# Tuning a nanobody against an apoptosis inducing membrane protein

The target is an apoptosis inducing membrane protein from Pseudomonadota, possibly just one domain of it. Its site combines a helical face, including Asn60 and Val64, with strand residues such as Leu23 and Tyr24.

Target sequence: MAKYITLDTANDGNVHINTDQILYAETASSTAGDIYLSNGTHKLTVTGTGLTSGFAENVNTALVTAAETSWTNAAVAVSKDGGLVFTSIAIGTV

Starting nanobody: QVQLQESGGGLVQAGGSLRLSCAASGSVDSSYAMGWYRQAPGKQRELVAVIFLGRTNYADSVKGRFTISRDNAKNTVYLQMDSLRPEDTAVYYCNAINLVRGRPDYWGQGTQVTVSS

Numbering runs sequentially along each chain, without an antibody scheme. All structures and binding effects here are computed, not measured. Each mutant is made from, and compared with, the best design so far: the baseline.

## CDR3 and the strand

What does Ile97Arg do in CDR3?

Result: It is predicted to be very helpful and becomes the baseline. Isoleucine has no stable target contact, whereas the long, positive arginine forms a salt bridge with the target's Glu26, the likely source of the gain. Meanwhile, the binder's Arg55 trades its salt bridge with the target's Asp20 for a hydrogen bond to Ile22's backbone.

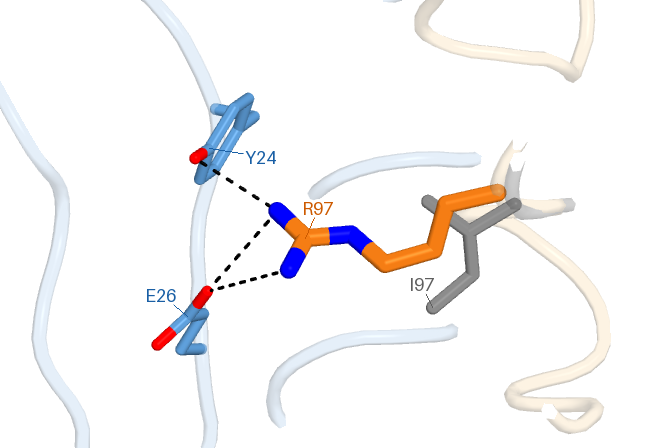
Ile97Arg near the target's Tyr24 and Glu26, with the old side chain gray, the new one orange and target residues blue. Here and below, any dashes link polar atoms that lie close in one sampled model; a bond that most other predictions lack is treated as absent in the text.

## CDR2 and the surrounding loops

How does Arg55Ser fare with Val100Tyr?

Result: The calculation strongly disfavors the pair. In the baseline, Arg55 in CDR2 hydrogen-bonds to the backbone of the target's Thr19 and Ile22, while Val100 in CDR3 grazes the helix. The mutant has no reliable pose, so its contacts are unknown.

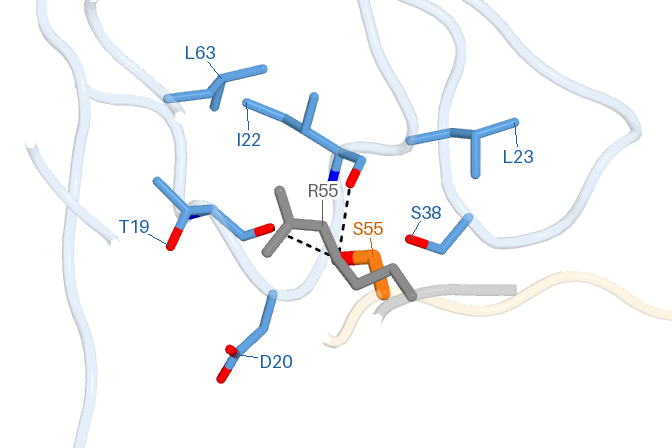
Arg55Ser near the target's Thr19, Asp20 and Ile22.

What about Ser31Trp with Arg55Tyr?

Result: This is expected to be a much weaker binder. Ser31 in CDR1 only brushes the target's Val64. Tryptophan might crowd that spot, or tyrosine might not replace arginine's backbone bonds, but no dependable pose emerges to tell us.

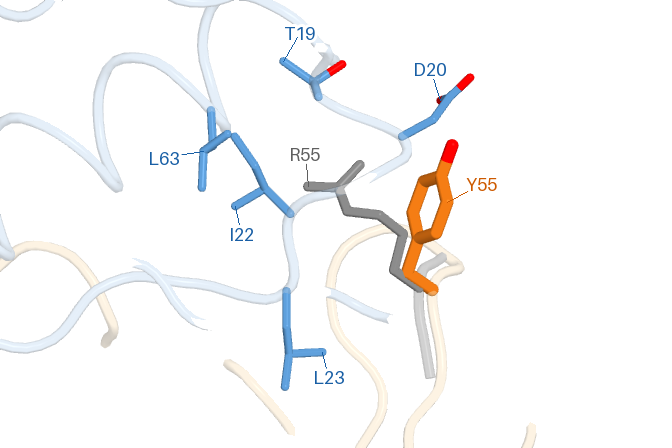
Arg55Tyr laid onto the earlier design's pose, near the target's Thr19, Asp20 and Ile22.

And Arg55Ser with Leu99His?

Result: The combination is predicted to be very harmful. Ser55 still bonds to the target's Ile22 backbone and now touches Leu23, but loses Thr19 and Asp20. In CDR3, His99 keeps leucine's contacts with the target's Tyr24 and Asn60. Serine's short reach or histidine's polarity could be responsible.

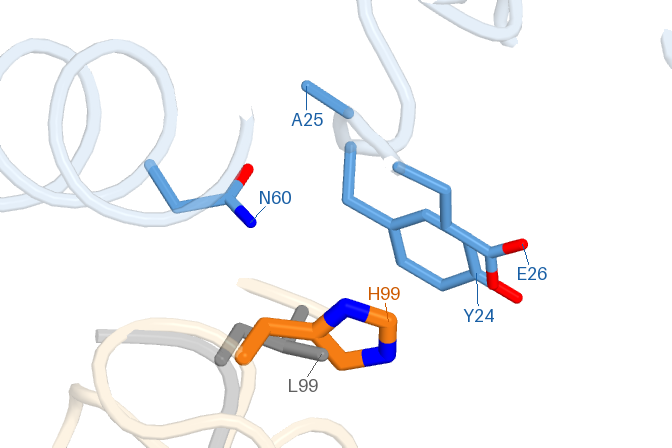
Leu99His near the target's Tyr24 and Asn60.

## Across the helix and strand

What follows from Ser30Ala and Leu99Ser?

Result: They are heavily disfavored by the calculation. Alanine lacks the hydroxyl with which Ser30 in CDR1 can bond to the target's Glu68, and serine lacks leucine's nonpolar bulk against Tyr24. Either could matter, though the mutant cannot be placed with confidence.

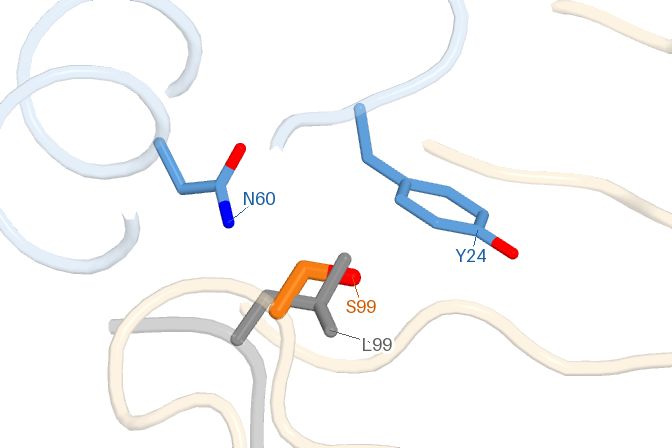
Leu99Ser near the target's Tyr24 and Asn60.

How do Val50Trp and Arg97Leu perform?

Result: Much weaker binding is expected, and the pose is uncertain. Val50 in CDR2 rests against the target's Leu23, where tryptophan may not fit. Leucine at 97 also removes the charge that pairs with the target's Glu26.

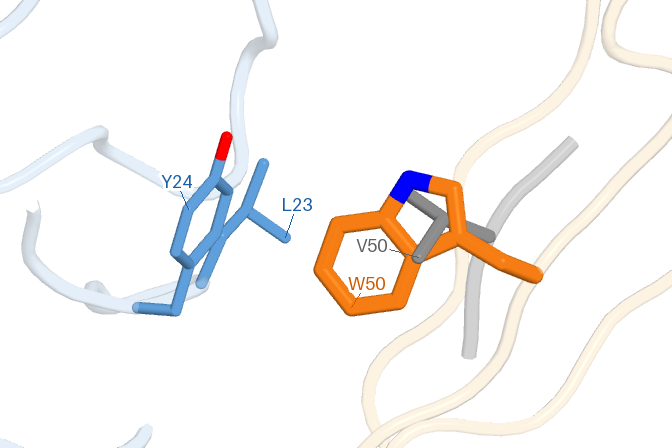
Val50Trp near the target's Leu23 and Tyr24.

What does Arg101Leu do alone in CDR3?

Result: It is predicted to be harmful. Arginine just skims the target's Glu57, and leucine has no lasting contact. Losing positive charge near an acid may be the cost. The binder's Arg55 also exchanges its bond to the target's Ile22 backbone for one to Thr19.

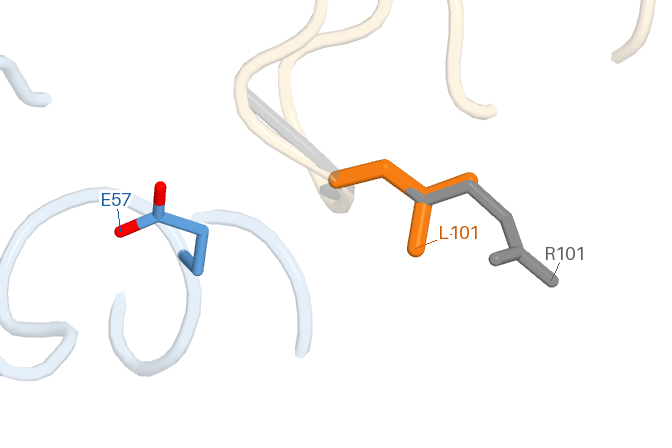
Arg101Leu near the target's Glu57.

What if CDR2 takes Leu53Phe and Arg55Val?

Result: The calculation strongly disfavors this mutant and finds no trustworthy pose. Leu53 normally nestles against the target's Leu63, Val64 and Ala67. A rigid ring may suit that surface poorly, while valine's side chain cannot hydrogen-bond as arginine's does.

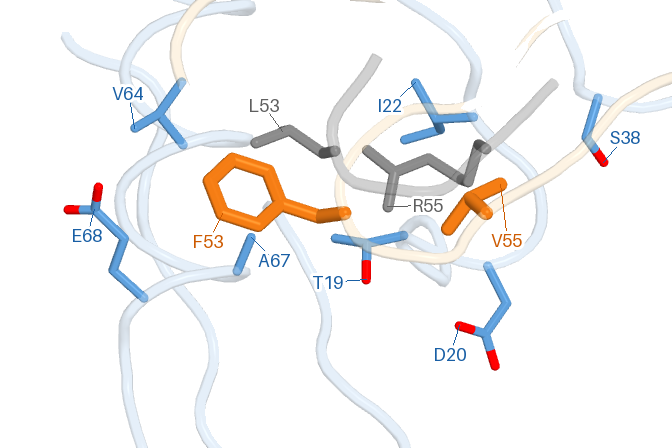
Leu53Phe and Arg55Val near the target's Thr19, Asp20, Val64 and Ala67.

How does CDR3 respond to Gly102Lys and Asp105Ser?

Result: The pair is predicted to be helpful, and both mutations enter the baseline. Glycine hardly meets the target's Glu57, but lysine lies against it and forms a salt bridge. Position 105 has no stable target contact either way. The binder's Val100 gains packing on the target's Asn60, while Arg55 loses its bond to Ile22. The bridge is a plausible cause, although removing aspartate's negative charge could also contribute.

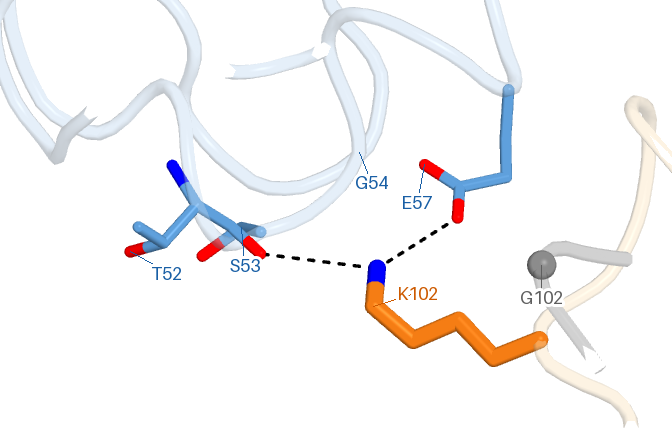
Gly102Lys near the target's Gly54 and Glu57.

What happens with Ser30Gly and Arg97Tyr?

Result: A far weaker binder is expected. Gly30 gives up the hydrogen bond to the target's Glu68 and only grazes Val64. Tyr97 does not hold Glu26, and the binder's Lys102 loses its bridge to Glu57. These losses at acidic residues probably add up.

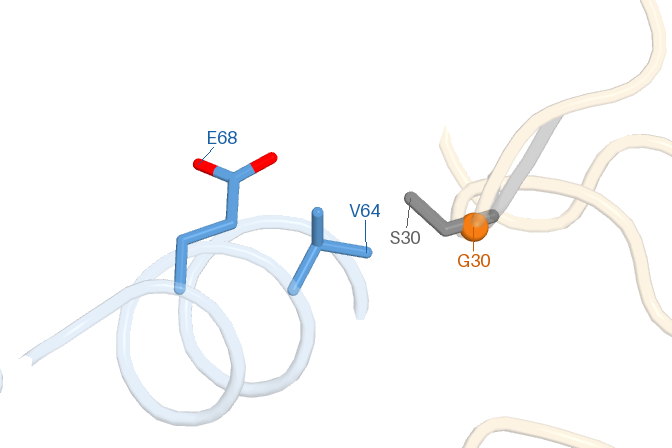
Ser30Gly near the target's Val64 and Glu68.

What does Leu53Phe do by itself?

Result: It is predicted to be very harmful. Phenylalanine still touches the target's Val64 and Ala67 but loses Leu63, suggesting that shape matters as well as hydrophobicity. The binder's Arg55 picks up the target's Ile22 and Leu23, apparently without compensating.

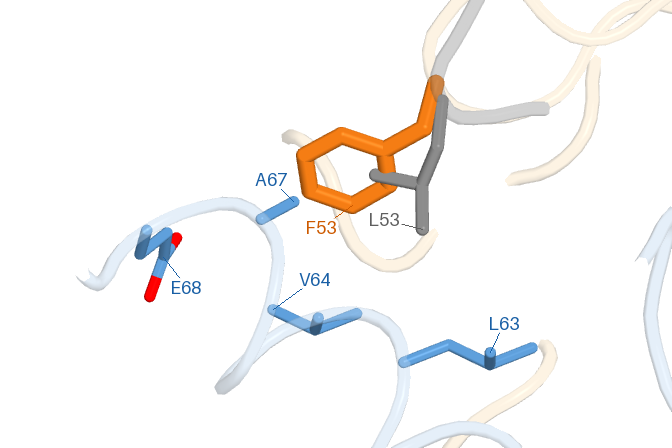
Leu53Phe near the target's Leu63, Val64 and Ala67.

## The CDR3 side of the interface

How do Arg97His and Lys102Gly compare with the baseline?

Result: Together they are sharply disfavored by the calculation. Histidine is shorter than arginine and mostly neutral, and glycine has no side chain. The bridges to the target's Glu26 and Glu57 disappear, a likely explanation, and the binder's Val100 no longer packs against Asn60.

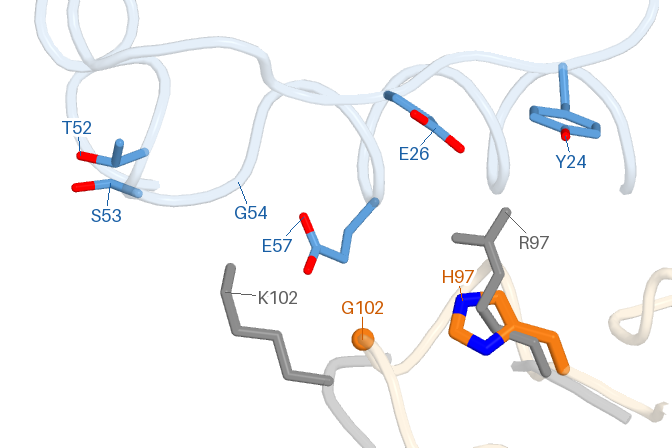
Arg97His and Lys102Gly near the target's Glu26 and Glu57.

What about Arg97Val with Leu99Thr?

Result: Binding is expected to be much weaker. Val97 loses the target's Glu26. The smaller Thr99 keeps its packing and backbone bond with Asn60 but no longer reaches Tyr24. Both mutations give up strand contacts, so neither can be singled out.

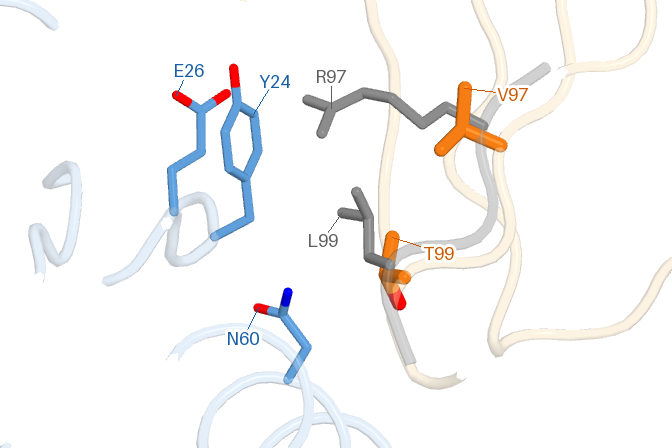
Arg97Val and Leu99Thr near the target's Tyr24, Glu26 and Asn60.

Where do Arg55Thr and Val100Asn lead?

Result: They are predicted to be very harmful, with no reliable pose. In this baseline, Arg55 bonds to the target's Thr19 backbone and pairs with Asp20, while Val100 sits against Asn60 and Thr61. Threonine's shorter reach or asparagine's polarity may disrupt these contacts.

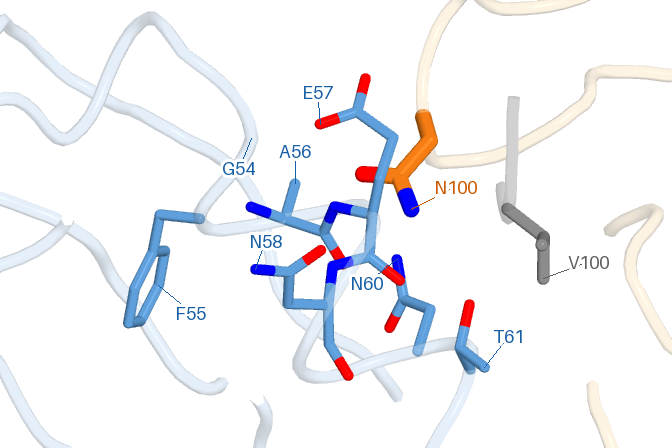
Val100Asn laid onto the earlier design's pose, near the target's Asn60 and Thr61.

What does the charge reversal Arg97Glu do?

Result: The calculation strongly disfavors it. The bridge to the target's Glu26 vanishes, and the two acids may repel. This single mutation supports the inference that position 97 needs positive charge, consistent with every other substitution tried there.

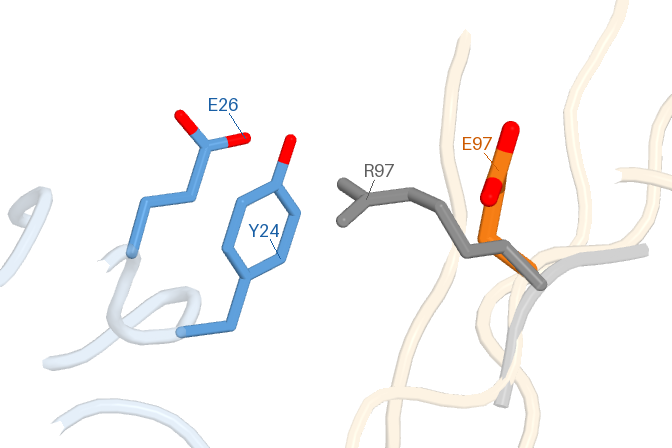
Arg97Glu near the target's Tyr24 and Glu26.

## The CDR1 and CDR2 contacts

How does Ser30Asn fare with Arg55Lys?

Result: This mutant is expected to be a stronger binder and becomes the baseline. Asn30 preserves the hydrogen bond to the target's Glu68. Lys55 drops the salt bridge with Asp20 but bonds to the backbone of Thr19 and Ile22 and packs against Asp20, Leu23 and Ser38. Lysine may fit more snugly while staying long and positive, though the two mutations' effects cannot be separated.

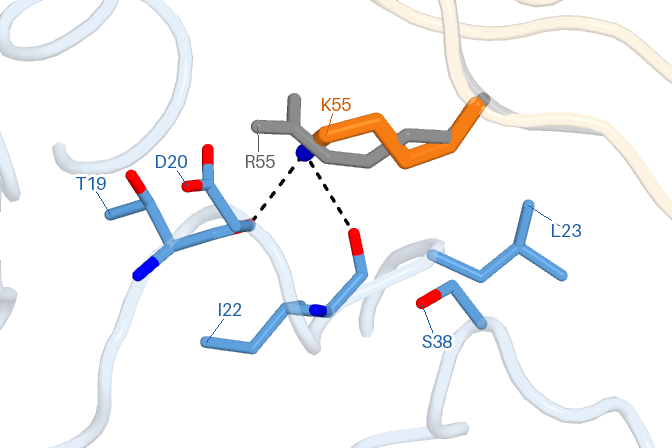
Arg55Lys near the target's Thr19, Asp20, Ile22, Leu23 and Ser38.

What do Phe52Ile and Arg101Tyr do?

Result: They are predicted to be harmful. In CDR2, Ile52 keeps the target's Tyr24 but swaps Val64 for Leu23, while Tyr101, like arginine, only skims Glu57. Among other shifts, the binder's Leu53 loses the target's Ala67, and Arg97 loses a hydrogen bond to Tyr24. The missing ring at 52 or charge at 101 could be responsible.

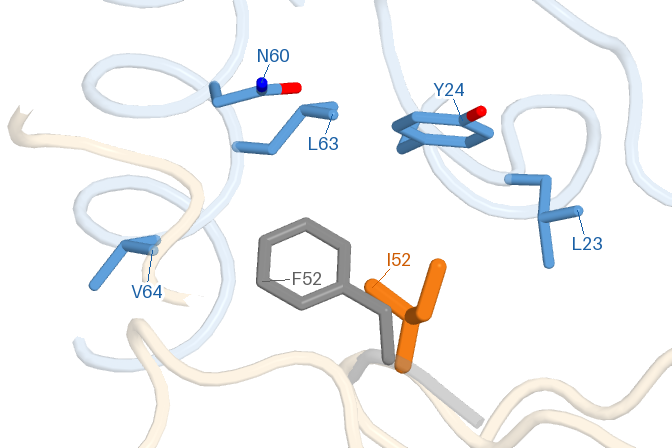
Phe52Ile near the target's Leu23, Tyr24 and Val64.

## The whole interface

The best design carries Ser30Asn, Arg55Lys, Ile97Arg, Gly102Lys and Asp105Ser. It has a confidently modelled interface and is expected to be a much stronger binder than the starting nanobody.

Final sequence: QVQLQESGGGLVQAGGSLRLSCAASGSVDNSYAMGWYRQAPGKQRELVAVIFLGKTNYADSVKGRFTISRDNAKNTVYLQMDSLRPEDTAVYYCNARNLVRKRPSYWGQGTQVTVSS

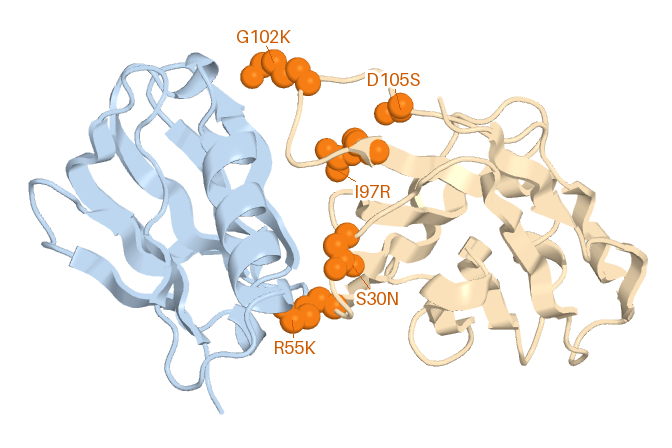
The final complex, with the target pale blue, the binder pale orange and side chains that differ from the start as orange spheres.

The predictions favor long, positive side chains facing this target's acidic patches. Arg97 opposite the target's Glu26 has the clearest support. Lys102 opposite Glu57 and Lys55 beside Thr19 and Asp20 are favored too, though each arrives with a second mutation. Arg101 appears worth keeping, as does a hydrogen-bonding side chain at 30 for the target's Glu68.

The nonpolar contacts seem to need well-fitted shapes: Leu53 against the target's Leu63, Val64 and Ala67, Phe52 and Leu99 against Tyr24, and Val100 against Asn60 and Thr61. The calculations argue against phenylalanine at 53, leucine at 101 and an uncharged or acidic residue at 97. With evidence only from paired mutations, they also discourage uncharged residues at 55 and polar ones at 99.